Engineer: The site on this bacterial AraC-like protein mixes greasy side chains with arginines and exposed backbone, so a binder has to cover nonpolar surface while accommodating the polar groups beside it.

The target sequence is: MTTFAEFESAERAAGADAVIERQWAPLTVLDTHTHPFAARALVVQGELWLAVDRDGQHGAERRLGPGDRFELARDVPHRERYGPEGATYWVARKA

The starting 85-residue minibinder is: SPPVDNQAMLRRIRRILRRIIRRLRRRGASNREIMREIRRGLRQLLGGSSELEQELNLMEKVFLEEADKKSDEELTELMMQFLQM

Computed backbone of the complex, before any changes:
Amino acid sequence: MTTFAEFESAERAAGADAVIERQWAPLTVLDTHTHPFAARALVVQGELWLAVDRDGQHGAERRLGPGDRFELARDVPHRERYGPEGATYWVARKA
Amino acid sequence: SPPVDNQAMLRRIRRILRRIIRRLRRRGASNREIMREIRRGLRQLLGGSSELEQELNLMEKVFLEEADKKSDEELTELMMQFLQM
Repeated sequence: MTTFAEFESAERAAGADAVIERQWAPLTVLDTHTHPFAARALVVQGELWLAVDRDGQHGAERRLGPGDRFELARDVPHRERYGPEGATYWVARKA
Repeated sequence: SPPVDNQAMLRRIRRILRRIIRRLRRRGASNREIMREIRRGLRQLLGGSSELEQELNLMEKVFLEEADKKSDEELTELMMQFLQM
């Protein structure tokens, strides 16, 4: 099982500028948005559904649970919704 | 009981950021002064943590690079991007 320290070490070696843990409340919905950094994440608890919304089109949702990883390049539009127990993920960000 | 979720907190944060940015830019405050007030406001709302400090450091880097190129509302939304995902 990957620990936060192991995740952080690997992601910083790969160039991450920040490595943090995020926790989201049950049933949170974040509508389409972007960010000016790349993100690489590992889900550690709970679940979320992530969709990429390129060119104003709503993409298909991907379910992500413990052990699942996801990446979002800089400025890629996306949205997510969190399951009935919320979710926790570890995320590395590179500006 | 009142709902407590990250979306309600994000709306509160957006309001705080918008108010700080609008007020201080109207007064001609420096970008560094504005970012100091953003840090203070977010620490008060969210509490101190190493996670928040890492986010604030990335926010500051982008804020100082972009503030002179953005409207108040654009800059508010740019700062919100660090807190949504």

Analyst: Every structure and binding effect here is inferred by computation, not measured. Each variant is built on the running best and compared with it.

Engineer: In binder helix 4, Q81 hydrogen-bonds to target T34 and lies against T34, H35 and P36. F82 rests on target P36 and F37, with a backbone hydrogen bond to R93. Does Q81N/F82E raise, lower or preserve binding?

Analyst: Lowers it, by prediction. No reliable pose emerges. A carboxylate probably suits that nonpolar patch poorly, but neither change can be blamed alone.

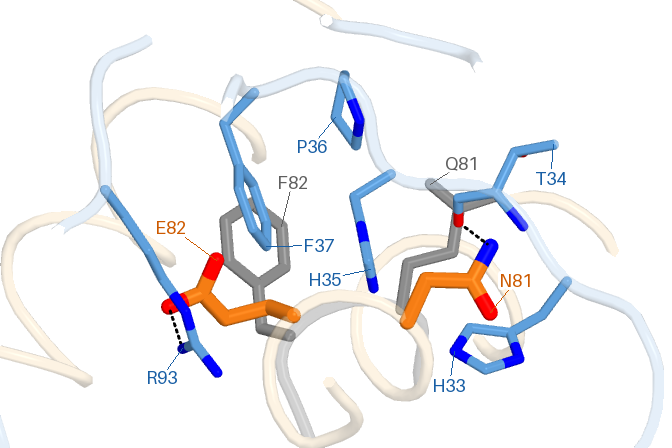
Q81N/F82E near target T34, P36, F37 and R93, with old side chains gray, new ones orange and target residues blue. The close-ups each come from a single predicted structure, whose polar contacts are dashed; only those that persist from model to model count as bonds in the text.

Engineer: V62, in binder helix 3, touches target P36. Can I order V62L without worrying about losing binding?

Analyst: Yes, predicted binding holds steady. Leucine also meets P36, which seems to accept either aliphatic side chain. The start remains the running best.

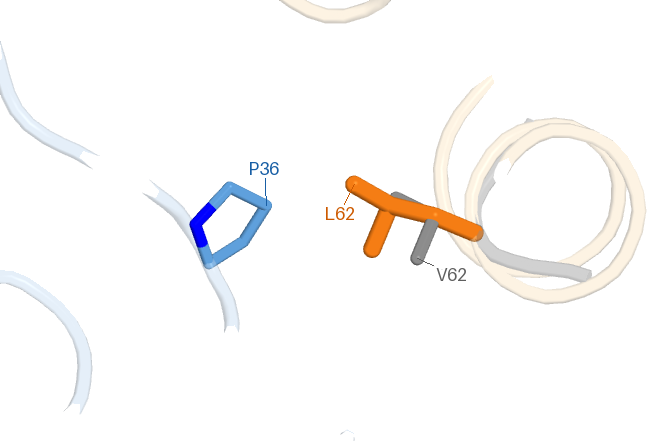
V62L beside target P36.

Engineer: N6, in the binder's opening loop, grazes target W24, A25 and T28. Would you expect N6V to destabilise the complex?

Analyst: No, modelled stability stays about the same. Valine settles against W24 and T28, but binder L10 loses W24, perhaps an even trade. N6 stays.

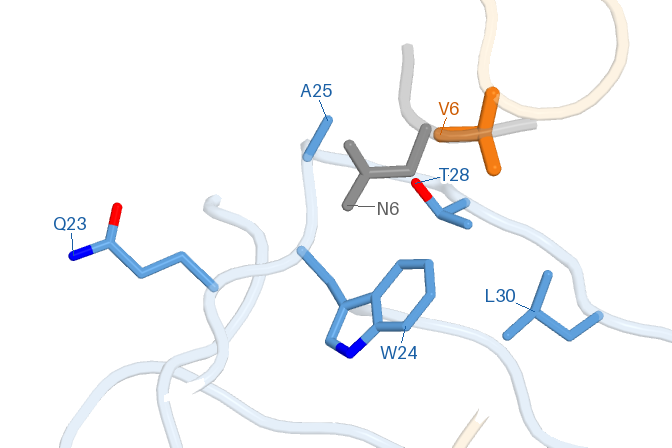
N6V near target W24, A25 and T28.

Engineer: In helix 4, L78 touches target P36, and Q81 lies along T34 to P36, bonding to T34. L78M/Q81G: keep or toss?

Analyst: Keep; predicted binding improves greatly, making this the running best. M78 still meets P36, while G81 only brushes that loop. Binder E66 gains a salt bridge to target R74, Q7 reaches target T28, and F82 adds a backbone bond to target R22. Less bulk at 81 may let the binder seat better, though the two changes share the result.

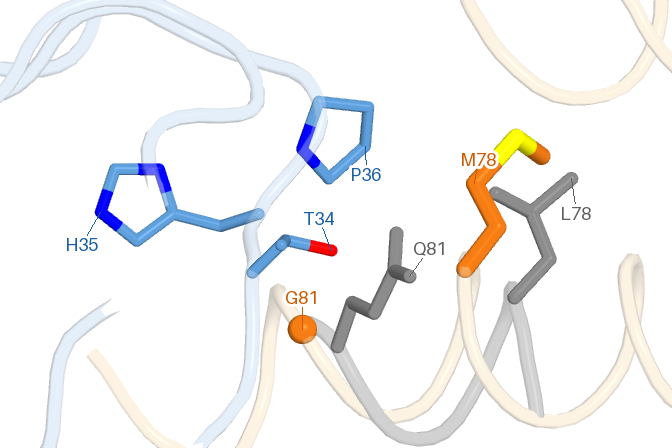
L78M/Q81G beside target T34, H35 and P36.

Engineer: N6 skims target W24, A25 and T28. F82 covers target P36 and F37, with backbone bonds to R22 and R93. What does N6L/F82M do to binding?

Analyst: Lowers it sharply in the prediction. L6 makes only glancing contact, M82 still meets P36 and F37, and binder V4 loses target Q23 to A25. Flexible methionine may replace a flat aromatic ring poorly, but N6L could contribute.

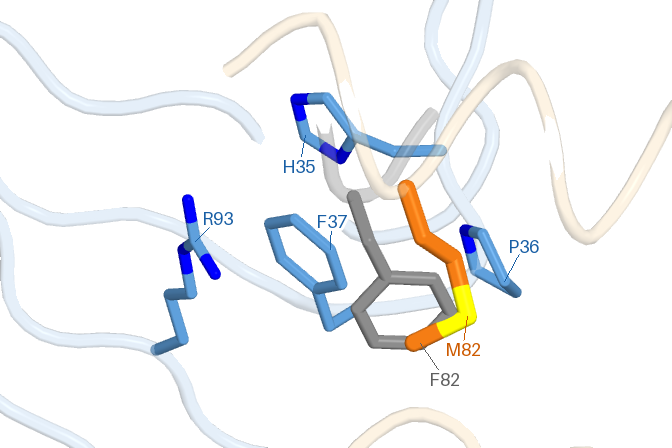
F82M near target P36, F37 and R93.

Engineer: Q54, in helix 3, hydrogen-bonds to target R12 and the V19 backbone, and touches I20. G81 sits lightly by target T34 to F37. Is Q54M/G81H safe to order?

Analyst: No, expected binding drops steeply, and the pose is too uncertain to describe. Methionine lacks glutamine's hydrogen-bonding amide, and histidine restores bulk at 81. Either could be responsible.

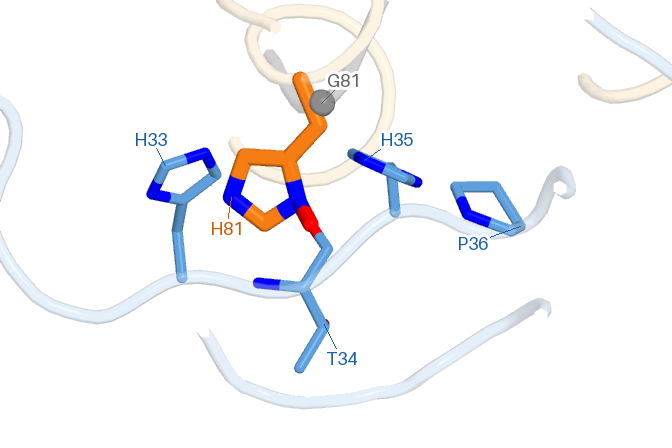
G81H beside target H33, T34, H35 and P36.

Engineer: L83, in helix 4, makes a backbone hydrogen bond to target R22. Would L83F destabilise the complex?

Analyst: No, it is predicted to stabilise it, and F83 joins the running best. That bond persists and binder Q54 gains target A18, while binder F82 and M85 lose their backbone bonds to R22. These contacts don't explain the gain.

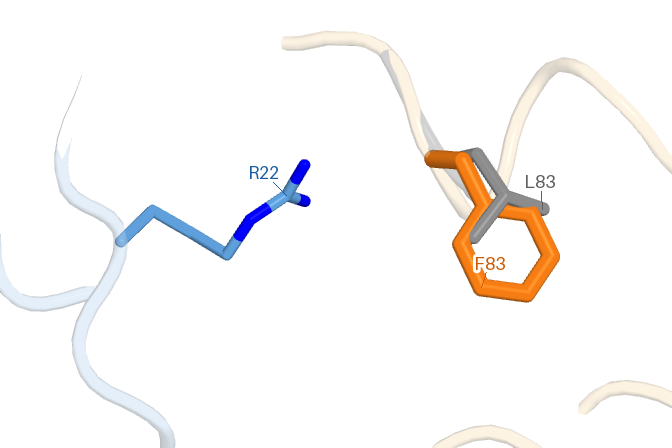
L83F beside target R22.

Engineer: D5, in the opening loop, forms a salt bridge with target R22, touches W24, and pairs its backbone with Q23 and A25. Q84, in helix 4, leans on target H33. Keep or toss D5N/Q84P?

Analyst: Toss; computed binding worsens. N5 keeps the backbone pairing but loses the salt bridge, and P84 still touches H33. The missing charge or proline's restricted backbone might be the cost.

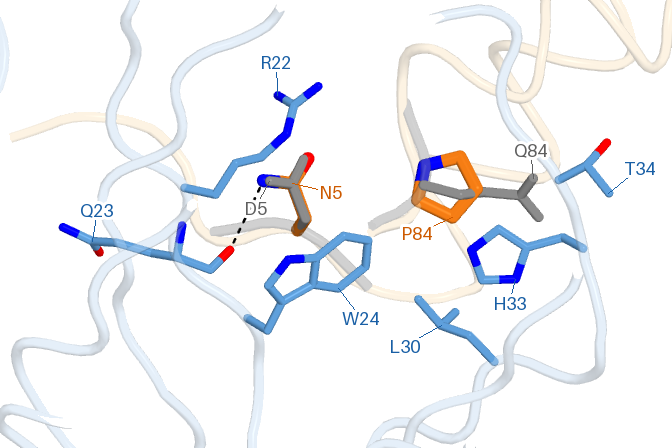
D5N/Q84P near target R22, Q23, W24 and H33.

Engineer: D68, in helix 3, has no lasting contact with the target. Does D68N raise, lower or preserve binding?

Analyst: Preserves it, as modelled. N68 also stays clear of the target, so this charge probably matters little. The change isn't carried forward.

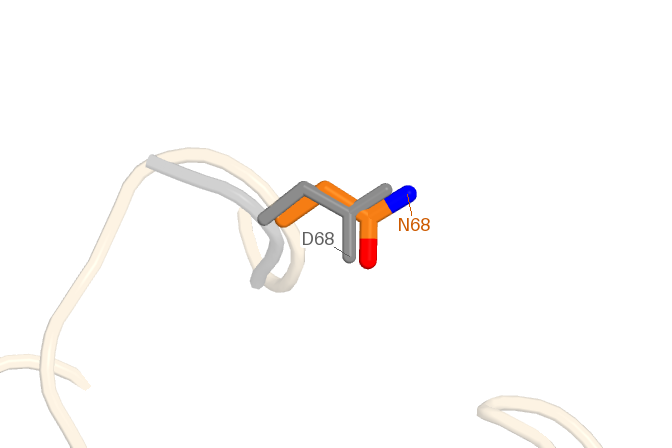
D68N, with no target residue near enough to draw.

Engineer: D5 holds target R22 through A25. Q54 bonds to target R12 and V19 and rests on A18 and I20. Can I order D5E/Q54N without losing binding?

Analyst: No, predicted binding falls a long way. E5 keeps aspartate's contacts, but N54 makes no persistent ones, and binder E51 and E55 leave target I20. Asparagine is one methylene shorter, so its amide plausibly cannot reach, although this pair doesn't isolate it.

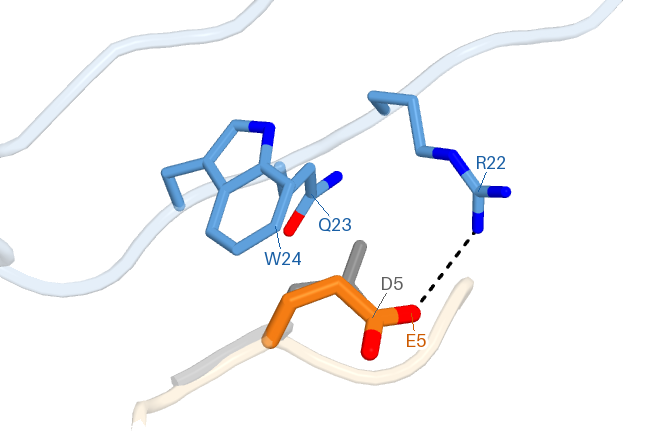
D5E beside target R22, Q23 and W24.

Engineer: L58, in helix 3, touches target D17, R93 and A95. The terminal M85 nestles against target F70, E80 and Y89, with a backbone bond to E80. Would L58I/M85R destabilise the complex?

Analyst: Yes, severely, by prediction. I58 keeps the same partners, whereas R85 leaves that pocket and makes only a backbone bond to target R22. The cost of burying a charge among aromatic rings is a likely reason, though L58I may contribute.

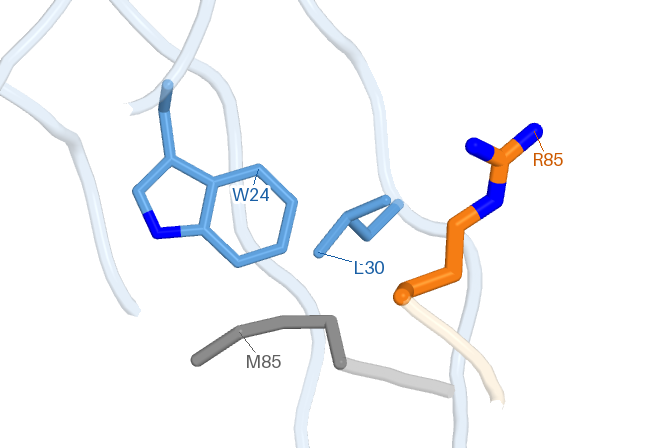
M85R near target W24 and L30, with the old binder overlaid on the new pose.

Engineer: G81 just grazes target T34, H35 and F37. G81L: keep or toss?

Analyst: Toss; modelled binding is far worse. Leucine presses against T34, H35 and P36, while binder V4 loses target Q23 and A25, and D5 loses its salt bridge to target R22. This single change suggests that bulk at 81 disturbs the binder's seating, even as it adds local contact.

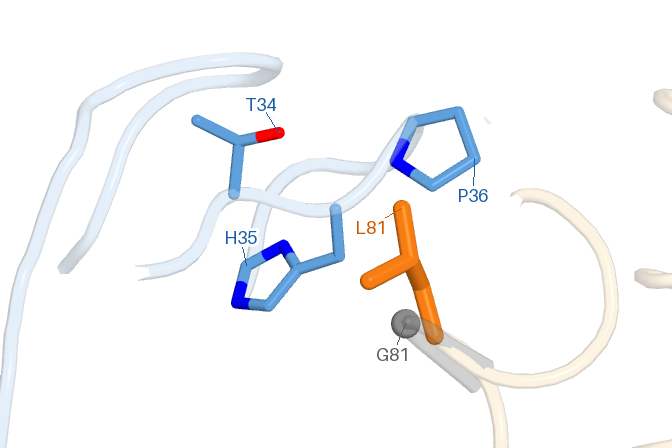
G81L beside target T34, H35 and P36.

Engineer: Q54 bonds to target R12 and the V19 backbone, lying against A18 and I20. Which way does Q54R move binding?

Analyst: Far down, in the prediction. Those contacts disappear, and R54 puts a positive charge close to R12. Repulsion probably compounds the loss of a well-placed amide.

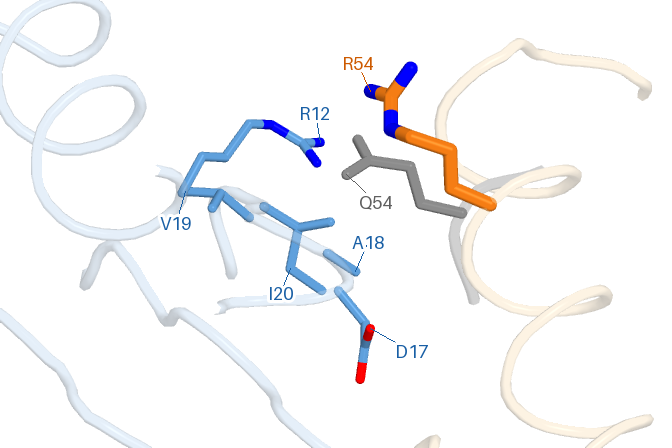
Q54R near target R12, A18, V19 and I20.

Engineer: F83 has its backbone bond to target R22. Can I safely order F83V?

Analyst: No, binding is expected to drop. V83 keeps that bond, though binder K61 loses one to the target A95 backbone. The local contacts give no explanation, but valine's branched side chain may suit the helix less well.

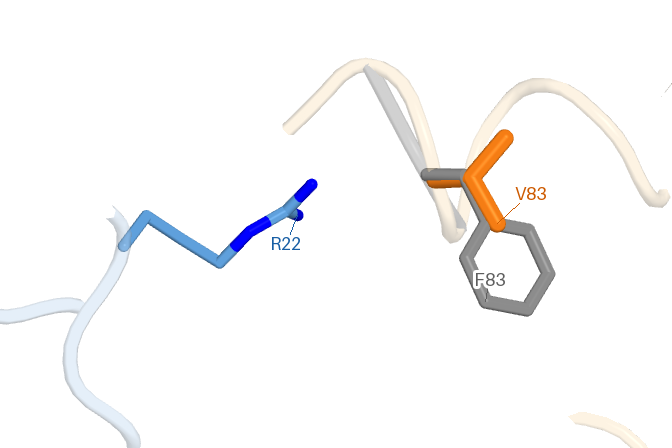
F83V beside target R22.

Engineer: In the opening loop, P2 has no regular target partner. D5 has the salt bridge to target R22, contact with W24, and backbone bonds to Q23 and A25. Would P2L/D5G destabilise the complex?

Analyst: No, the modelled complex is stabilised, and both changes enter the running best. L2 brushes R22, and G5 retains only the A25 bond. Binder S1 reaches target E21, V4 shifts to R22, and Q7 meets target T28. A more flexible loop may settle better, but the credit can't be divided.

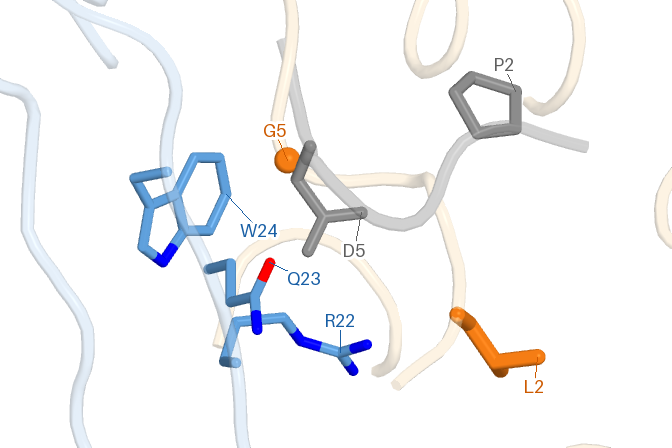
P2L/D5G near target R22, Q23 and W24.

Engineer: Q84 now touches target H33 and also makes a backbone bond to it. Q84P alone: keep or toss?

Analyst: Toss; predicted binding worsens. P84 touches H33 without the bond, and binder M85 loses target F37 and A39. Proline's rigid ring may misplace the neighbouring methionine or strain the helix end, which would also fit D5N/Q84P.

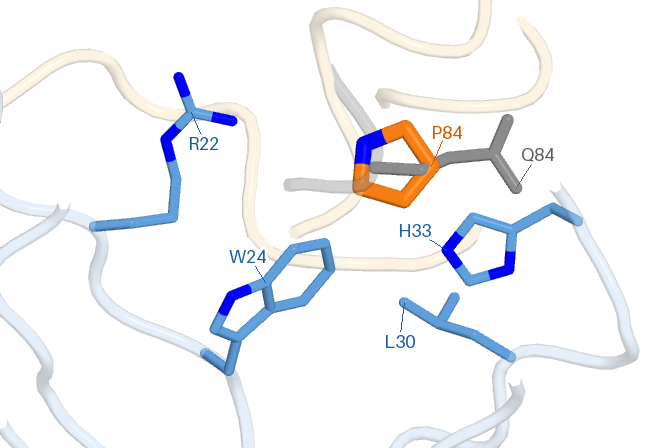
Q84P near target R22, W24, L30 and H33.

Engineer: M78 rests on target P36. Does M78A raise, lower or preserve binding?

Analyst: Preserves it, by prediction, so M78 stays. Alanine scarcely reaches P36, and binder Q84 loses its backbone bond to target H33, so neither contact looks essential. That points to Q81G as the likelier source of the L78M/Q81G gain.

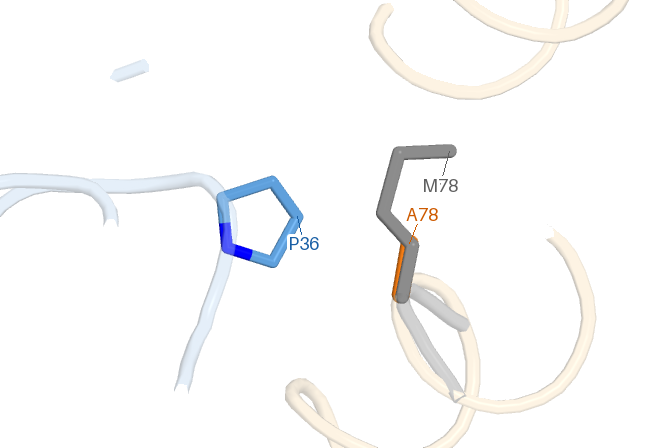
M78A beside target P36.

Engineer: E55, in helix 3, now forms salt bridges with target R22 and R93. Would you expect E55I to destabilise the complex?

Analyst: No, the complex is predicted to be more stable, and this becomes the running best. I55 gives up both bridges and lies against target I20, which binder E51 and Q54 also regain. Salt bridges carry a cost in shed water, so covering I20 may be worth more.

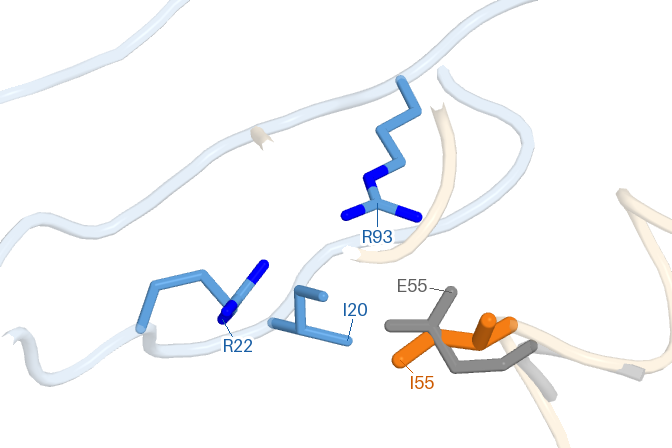
E55I near target I20, R22 and R93.

Engineer: Which design is best overall?

Analyst: That one, carrying P2L/D5G/E55I/L78M/Q81G/L83F. Its predicted binding is far better than the start's, and its interface is modelled with confidence.

Its sequence is: SLPVGNQAMLRRIRRILRRIIRRLRRRGASNREIMREIRRGLRQLLGGSSELEQILNLMEKVFLEEADKKSDEELTEMMMGFFQM

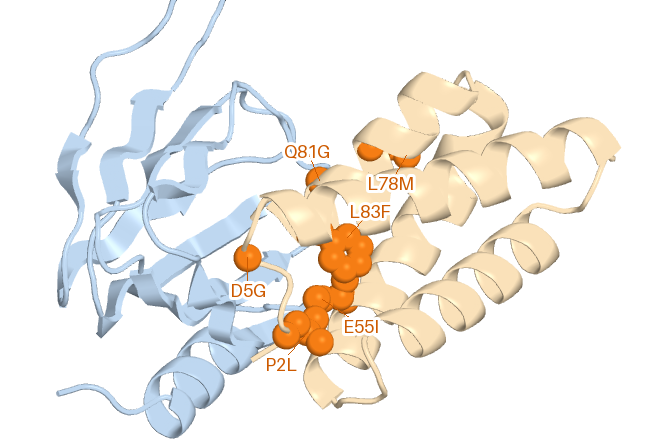
The whole final complex, with the target pale blue, the binder pale orange and side chains that differ from the start as orange spheres.

Engineer: So what does this target want from a binder?

Analyst: The predictions favor an interface carried by helices 3 and 4 and the terminal residue. On helix 3, they favor glutamine at 54, reaching target R12 and the V19 backbone, and a nonpolar isoleucine at 55 over target I20. Binder L58, V62 and E66 add contacts with target R93, P36 and R74 respectively.

On helix 4, they favor glycine at 81, leaving room for the target loop from T34 to F37, and phenylalanine over leucine or valine at 83. Phenylalanine at 82 against target P36 and F37, and methionine at 85 beside target F70 and Y89, also look preferred, as does a flexible opening loop, though that evidence comes from paired changes.

Binder positions 6, 62, 68 and 78 each tolerate a substitution. The predictions argue against bulk at 81, a positive charge at 54 and proline at 84, and less directly against shortening 54 or putting a charge at 82 or 85.